# Mutating a minibinder against the methyltransferase M2.MboI

The target was the type II methyltransferase M2.MboI from Moraxella bovis.

Target sequence: MRIKPYFESDDKNFNIYQGNCIDFMSHFQDNSIDMIFADPPYFLSNDGLTFKNSIIQSVNKGEWDKNDNEASIYNFNHEWIAQARQLLKDNGTIWISGTHHNIFTVGQVLKENNFKILNIITWEKPNPPPNFSCRYFTYSSEWIIWARKHSKIPHYFNYDLMKKLNGDKQQKDIWRLPAVGSWEKTQGKHPTQKPLGLLSRIILSSTQKDDLILDPFSGSGTTGIAGVLLDRNYIGIEQELEFLELSKRRYHEITPVLKNEFKQKIRKQISAI

Starting binder: DDDSSAAGFTLADNRRRRELWRRLLQRRRSGSSGSRNSAEYRRDTREYRRLSRRASRAARRARRNKVLFVFLEEN

A model of the two together, with the target as the first chain:
């Protein structure tokens, strides 16, 4: 039986699949992926809160028992990370974004599955939404854990390009980069879309041209758009039809003219010069 | 190299490799040095490495043939 893509580009460099990432990864060839980027969901229950668009929303308490929620979050992350490890090439790496809600669990699971953590990148946002509760400091950052498959097998890292982009100085682990701008949301909205500049730095630093990138929680397809702009190959997995269609529209809007405009805006965001 | 092996890398091979990793990881995390020296541990390690080399060769062959991603089928 053959798994068919929801959409496959003519040159086969942009591929998106509808479905559960656990099911997808269970059928995919081991040791074949150069890099994985993931922005996994975290789950809130028992009147948990979201800050989507600075709107506080109550979640359905009946979806999950609070005690079952902790175990389910851990088991979910353990299952997909364990499979992701097997898909990676021996020199492959994984990048996982998160907040204080899930990043510690992700870090624990990575260590339990024998990854070597290389960095915890702090993405600092210049204009964070205000804290409406007035009980905490304003959340102005997100974290991205970078890890490699084997502690003793070197990963690829484009050190020279990263220095070149930073005025011939080593780059640090705090990345100041604006949140998603209107220029990258022309085809529609996604509640947790990451900026193209962020994904482009990740891709340029950790992959080479023609490398294969997987995003098991692809959402609006930002990883894939950045990958295609940088001559990489992409597989994205998403359950929601709305976001699969958004990803397809974003891919189709990349004409030669718009591609050049996107690349110029990205260069401005990731270059210190 | 191909060495003309009659069987490609199948979904069963992929599953077998992942199961061996799970067993080996569990022993590394919980076992003493003695448990890592057992004949069973050494056999599992050899088979895991053999399947890992086969997986890597299959992935490289697919990439050379411009097949950028490979879904495995039941065999």
């Amino acid at each position: 039986m053959r798994i068919k893509p929801y959409f496959e580009s003519d040159d086969k460099n942009f591929n998106i699949y509808q479905g559960n990432c656990i099911d997808f990864m269970s059928h995919f060839q081991d040791n074949s992926i150069d890099m994985i980027f993931a922005d996994p969901p975290y789950f809130l229950s028992n009147d948990g809160l979201t800050f989507k668009n600075s709107i506080i929303q109550s979640v359905n308490k009946g979806e999950w028992d609070k005690n079952d929620n902790e175990a389910s979050i851990y088991n979910f992350n353990h299952e997909w990370i364990a499979q992701a490890r097997q898909l990676l090439k021996d020199n492959g790496t994984i990048w996982i974004s998160g907040t204080h809600h899930n990043i510690f669990t992700v870090g624990q699971v990575l260590k339990e599955n024998n990854f070597k953590i290389l960095n915890i990148i702090t993405w600092e946002k210049p204009n964070p939404p205000p804290n409406f509760s007035c009980r905490y400091f304003t959340y102005s950052s997100e974290w991205i854990i970078w890890a490699r498959k084997h502690s003793k097998i070197p990963h690829y890292f484009n050190y020279d390009l990263m220095k070149k982009l930073n005025g011939d100085k080593q780059q640090k682990d705090i990345w100041r980069l604006p949140a998603v701008g209107s220029w990258e949301k022309t085809q529609g909205k996604h509640p947790t879309q990451k900026p193209l500049g962020l994904l482009s730095r990740i891709i340029l630093s950790s992959t080479q041209k023609d490398d294969l990138i997987l995003d098991p929680f692809s959402g609006s397809g930002t990883t894939g758009i950045a990958g295609v702009l940088l001559d990489r190959n992409y597989i994205g997995i998403e359950q929601e039809l709305e976001f699969l269609e958004l990803s397809k529209r974003r891919y189709h809007e990349i004409t030669p003219v718009l591609k050049n405009e996107f690349k110029q805006k990205i260069r401005k965001q990731i270059s210190a010069i | 190299d191909d060495d003309s092996s009659a069987a490609g890398f199948t979904l069963a091979d992929n599953r077998r490799r992942r199961e061996l990793w799970r067993r080996l990881l569990q022993r590394r995390r919980s076992g003493s040095s003695g448990s890592r020296n057992s004949a069973e541990y050494r056999r599992d390690t050899r088979e895991y490495r053999r399947l890992s080399r086969r997986a890597s060769r299959a992935a490289r062959r697919a990439r050379r043939n411009k097949v950028l991603f490979v879904f495995l089928e039941e065999n």

Every structure here, and every gain, loss or tie, was computed rather than measured.

## Leucine in place of Ala59

Once leucine was introduced in place of Ala59, the predicted interaction weakened. Both residues, in the binder's third helix, rested against target Ser32, so the extra bulk found no new partner. Elsewhere, binder Arg17 and Ser52 lost hydrogen bonds to target Asn31, and binder Arg29 lost one to target Glu112. Leucine may have nudged the helices out of position. The starting design remained the template for further mutations.

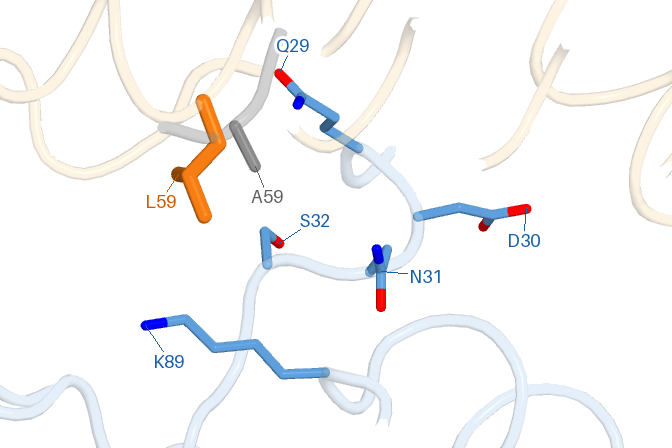
Leucine in place of Ala59 near target Ser32 and Asn31, with the old side chain gray, the new one orange and target residues blue. These views use one predicted model apiece and draw its polar contacts as dashes; a bond that most other predictions lack is treated as absent in the text.

## Isoleucine in place of Leu25

Relative to the template, isoleucine in place of Leu25 made a roughly equivalent binder in the prediction. Leucine, in the first helix, had leaned on target Asn114, whereas isoleucine only grazed Asn114 and Glu112. Binder Arg29 again lost its hydrogen bond. Neither contact seemed essential, and leucine stayed.

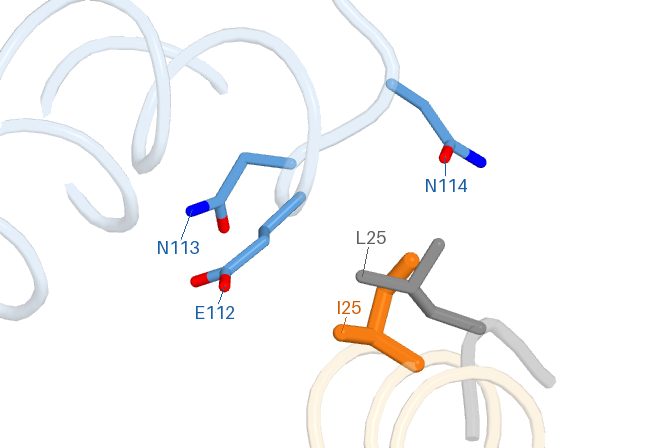
Isoleucine in place of Leu25, beside target Glu112, Asn113 and Asn114.

## Asn17, Leu18, Leu69 and Phe72

Swapping in asparagine for Arg17, leucine for both Arg18 and Phe69, and phenylalanine for Leu72 left a far weaker predicted binder, with no reliable docked structure. Both first-helix arginines had formed salt bridges with target Asp30, along with hydrogen bonds nearby. In the binder's tail, Phe69 had touched target Asn15, Phe28 and Ile235, and Leu72 had lain against Gln29. Losing two positive charges beside Asp30 was a plausible cause, but the four mutations could not be separated. All were discarded.

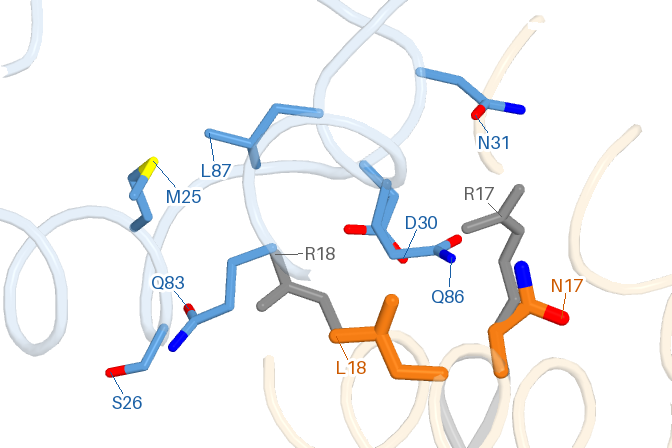
Leucine in place of Arg18 and asparagine in place of Arg17, overlaid on the earlier pose near target Asp30, Asn31 and Gln86.

## Histidine in place of Arg63

On this prediction, histidine in place of Arg63 made little difference to binding. From the third helix, arginine had formed a salt bridge with target Asp34 and a hydrogen bond to the Ser32 backbone, but it also sat near the positive Lys89. Histidine merely brushed target Asp210. Lost attraction and relieved repulsion may have canceled, and the template was unchanged.

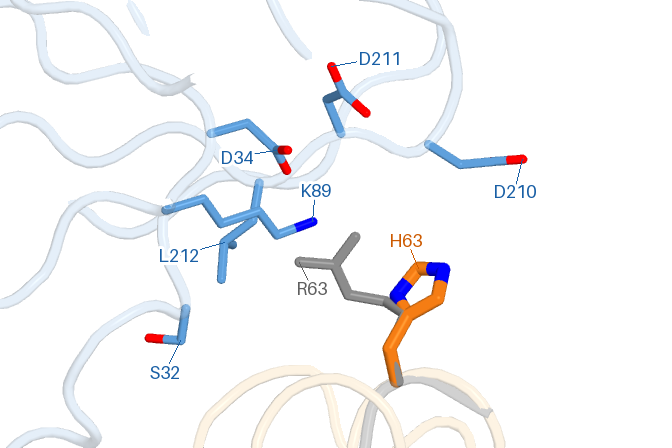
Histidine in place of Arg63, with target Ser32, Asp34, Lys89 and Asp210.

## Histidine in place of Arg29

With histidine introduced in place of Arg29, the modelled interaction persisted essentially unaltered. Both side chains reached from the first helix to touch target Glu112 and hydrogen-bond to its backbone, so a full positive charge appeared unnecessary. Arginine was retained.

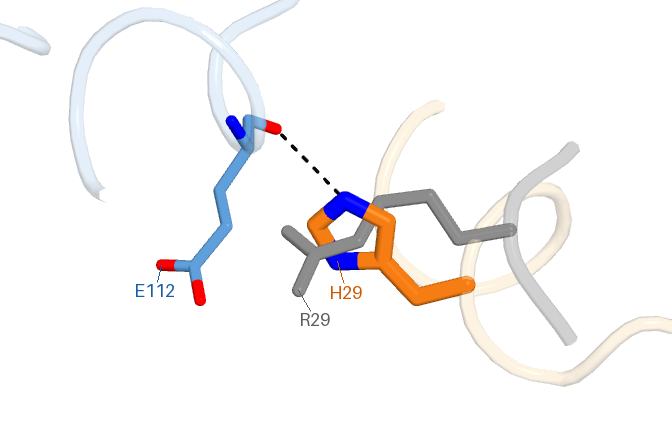
Histidine in place of Arg29, next to target Glu112.

## Isoleucine in place of Phe69

Compared with the template, isoleucine in place of Phe69 gave a better predicted binder. This tail residue kept its contacts with target Asn15 and Ile235 but no longer reached Phe28, and binder Arg29 lost its hydrogen bond. A compact, branched side chain may have suited the target's strands, although the contacts alone did not explain the gain. This design became the template.

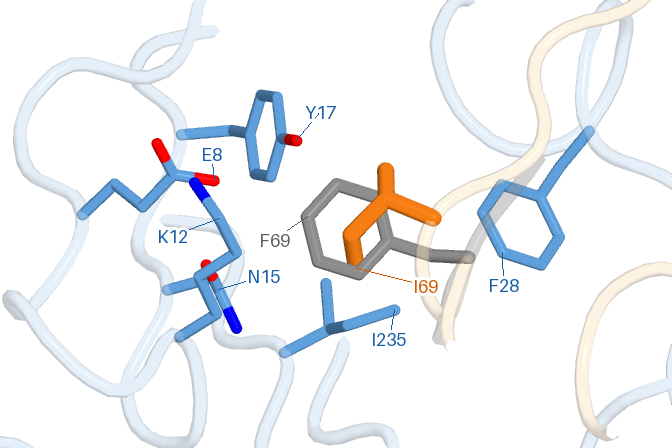
Isoleucine in place of Phe69, among target Asn15, Phe28 and Ile235.

## Leu9, Val11, Ala56 and Ala72

Substituting leucine for Phe9, valine for Leu11, and alanine for both Ser56 and Leu72 left a much weaker predicted binder that could not be placed with confidence. In the template, Phe9 had grazed target Gln29, Leu11 had rested on His27, and Ser56 had hydrogen-bonded to Asn31. Leu72 had covered Gln29 while its backbone paired with His27. Shrinking all four may have removed too much support around this stretch, though no single mutation could be blamed. None was kept.

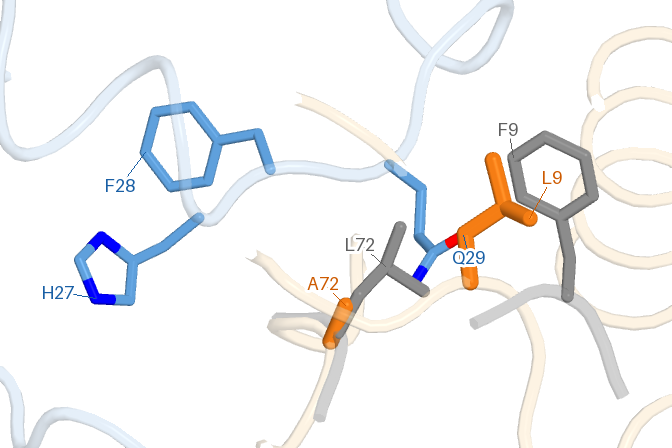
Alanine in place of Leu72 and leucine in place of Phe9, near target His27, Phe28 and Gln29.

## Tyrosine in place of Arg18

By the calculation, tyrosine in place of Arg18 made binding far weaker, and no dependable pose emerged. Arginine had formed a salt bridge with target Asp30, lain against Gln86, and hydrogen-bonded to Gln83 and the Met25 backbone. A rigid, neutral ring probably could not replace a flexible cation with several hydrogen-bond donors. This fitted the earlier design containing Leu18, and arginine stayed.

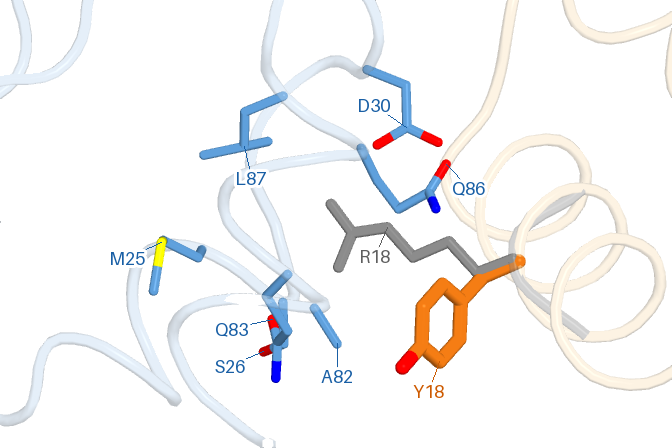
Tyrosine in place of Arg18, superimposed on the earlier pose near target Met25, Asp30, Gln83 and Gln86.

## Glutamine in place of Glu73

After glutamine was introduced in place of Glu73, the predicted interaction stayed about the same. Near the end of the tail, either residue only skimmed target Met1 and Arg2, so the charge probably mattered little. The mutation was not adopted.

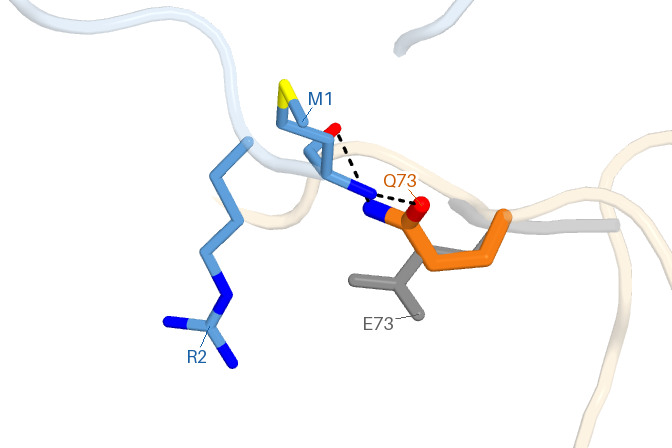
Glutamine in place of Glu73, beside target Met1 and Arg2.

## Tyr9, Ala27, Lys56 and Ile71

Relative to the template, tyrosine in place of Phe9, alanine in place of Arg27, lysine in place of Ser56 and isoleucine in place of Phe71 made a poorer predicted binder. Tyr9 settled onto target Gln29, while binder position 27 had no lasting contact either way. Lys56 traded a hydrogen bond to target Asn31 for a salt bridge with Asp90. In the tail, Ile71 kept target Ile3, Tyr17 and Phe28 but lost Phe24 and His27.

A few contacts appeared elsewhere, but binder Asn14, Ser52 and Ala55 lost interactions with target Asp30 or Asn31. That erosion may have outweighed the gains, and the set was dropped.

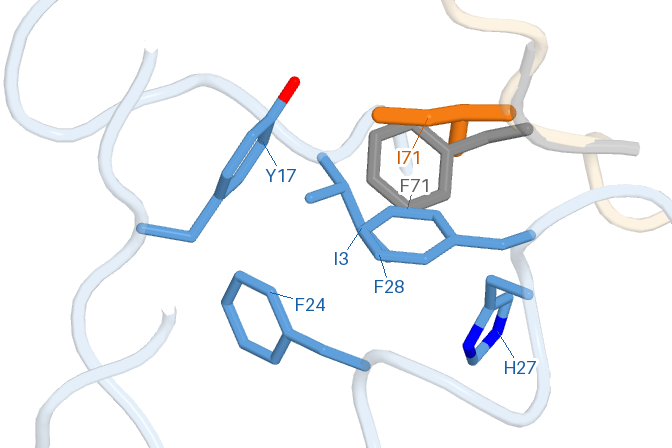
Isoleucine in place of Phe71, with target Ile3, Tyr17, Phe24, His27 and Phe28.

## Isoleucine in place of Phe71

Swapping in isoleucine for Phe71 alone left a stronger predicted binder. It again gave up target Phe24 and His27, but now binder Ile69 shifted from target Asn15 onto the hydrophobic Phe28, Ile33 and Leu212. Removing the ring may have let the tail settle more closely. The previous setback therefore probably involved the accompanying mutations. This design became the template.

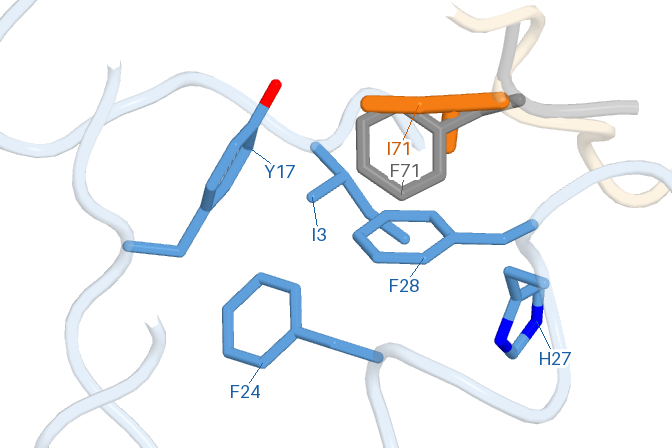
Isoleucine in place of Phe71, facing target Ile3, Tyr17 and Phe28.

## Lysine in place of Leu68

On this prediction, lysine in place of Leu68 made binding weaker. Leucine, in the tail, had simply touched target Asn233. Lysine added hydrogen bonds to Asn233 and the Asp11 backbone, and lay against Lys12. However, binder Ile69 returned to target Asn15 and lost its hydrophobic contacts with Phe28, Ile33 and Leu212. In this template, the polar bonds may not have repaid that loss, so leucine stayed.

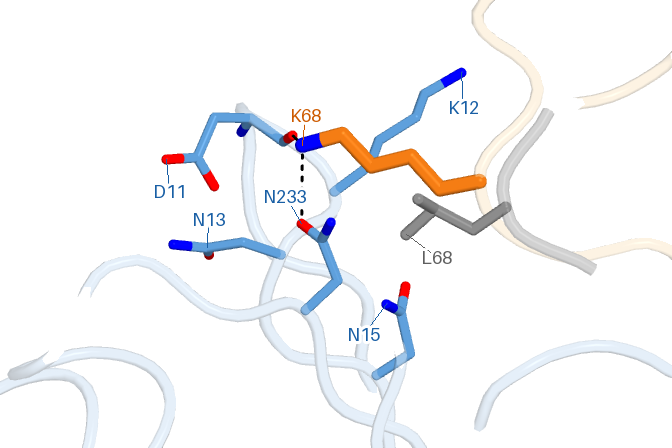
Lysine in place of Leu68, near target Asp11, Lys12 and Asn233.

## Lys14, Thr56, Gly66 and Lys68

Once lysine replaced both Asn14 and Leu68, threonine replaced Ser56 and glycine replaced Lys66, the predicted interaction strengthened. In the first helix, Lys14 turned asparagine's hydrogen bonding with target Asp30 into a salt bridge. It also touched Ser26 and His27 and bonded to the backbones of Met25 and Phe28, contacts that binder Arg18 gave up. Thr56 preserved the hydrogen bond to target Asn31, position 66 still had no steady partner, and Lys68 repeated its earlier contacts. Binder Trp21 gained a hydrogen bond to target Asn113.

Since Lys68 had been unfavorable alone, the gain probably depended on the other mutations. Lys14 was a chemically plausible contributor but was never tested separately. All four entered the template.

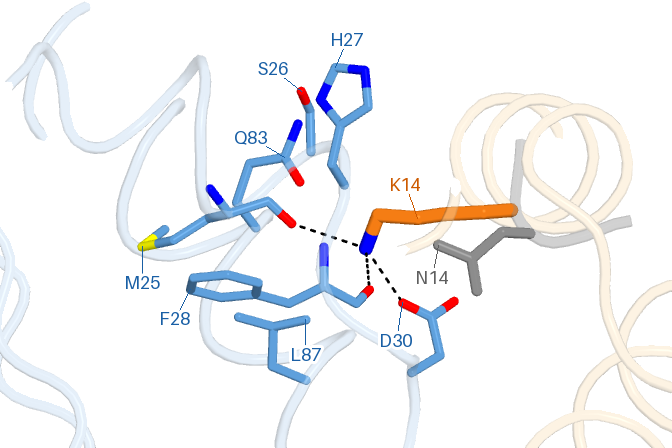
Lysine in place of Asn14, with target Met25, Ser26, His27, Phe28 and Asp30.

## Leucine in place of Ile71

Against the template, leucine in place of Ile71 gave an about equally good predicted binder. Isoleucine had been touching target Ile3 and Phe28. Leucine added Tyr17 and His27, and binder Ile69 regained Phe28. The extra contacts brought no clear benefit, suggesting that either branched side chain suited the site. Isoleucine was retained.

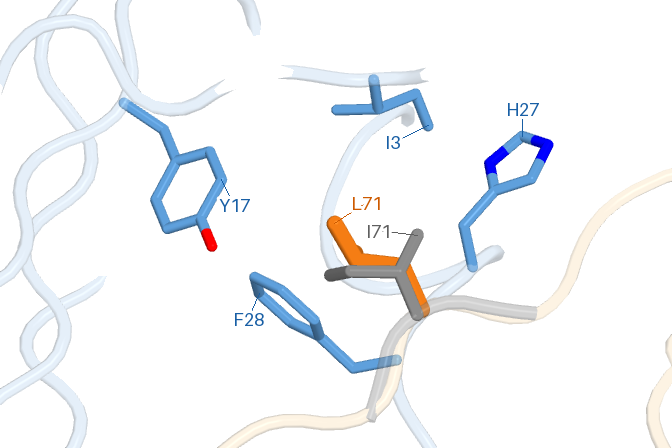
Leucine in place of Ile71, among target Ile3, Tyr17, His27 and Phe28.

## The resulting design and the target's preferences

The best design carried Lys14, Thr56, Gly66, Lys68, Ile69 and Ile71. It was predicted to bind far better than the starting design, with a confidently modelled interface.

Final binder: DDDSSAAGFTLADKRRRRELWRRLLQRRRSGSSGSRNSAEYRRDTREYRRLSRRATRAARRARRNGVKIVILEEN

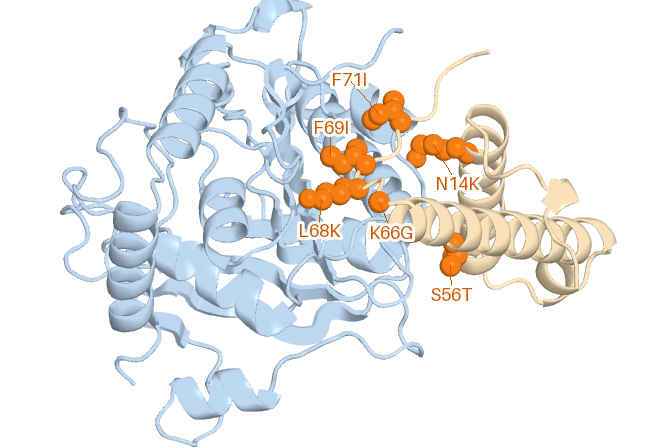
The final complex, with the target pale blue, the binder pale orange and side chains that differ from the start as orange spheres.

The predictions favored a binder built around target residues His27 to Ser32. Positive side chains at binder positions 14 and 17 paired with target Asp30. Arg18 also seemed worth keeping, although it was tested only before Lys14 took over some of its contacts. On the third helix, the better designs kept serine or threonine at 56 to hydrogen-bond with target Asn31, and a small residue at 59.

In the tail, the predictions preferred isoleucine at 69 and isoleucine or leucine at 71 over phenylalanine, while the backbones of Val70 and Leu72 paired with target Gln29 and His27. Positions 25, 29, 63 and 73 tolerated the substitutions tried. The models argued against tyrosine at 18, leucine at 59, lysine at 68 on its own, and trimming several contacts around the central stretch at once.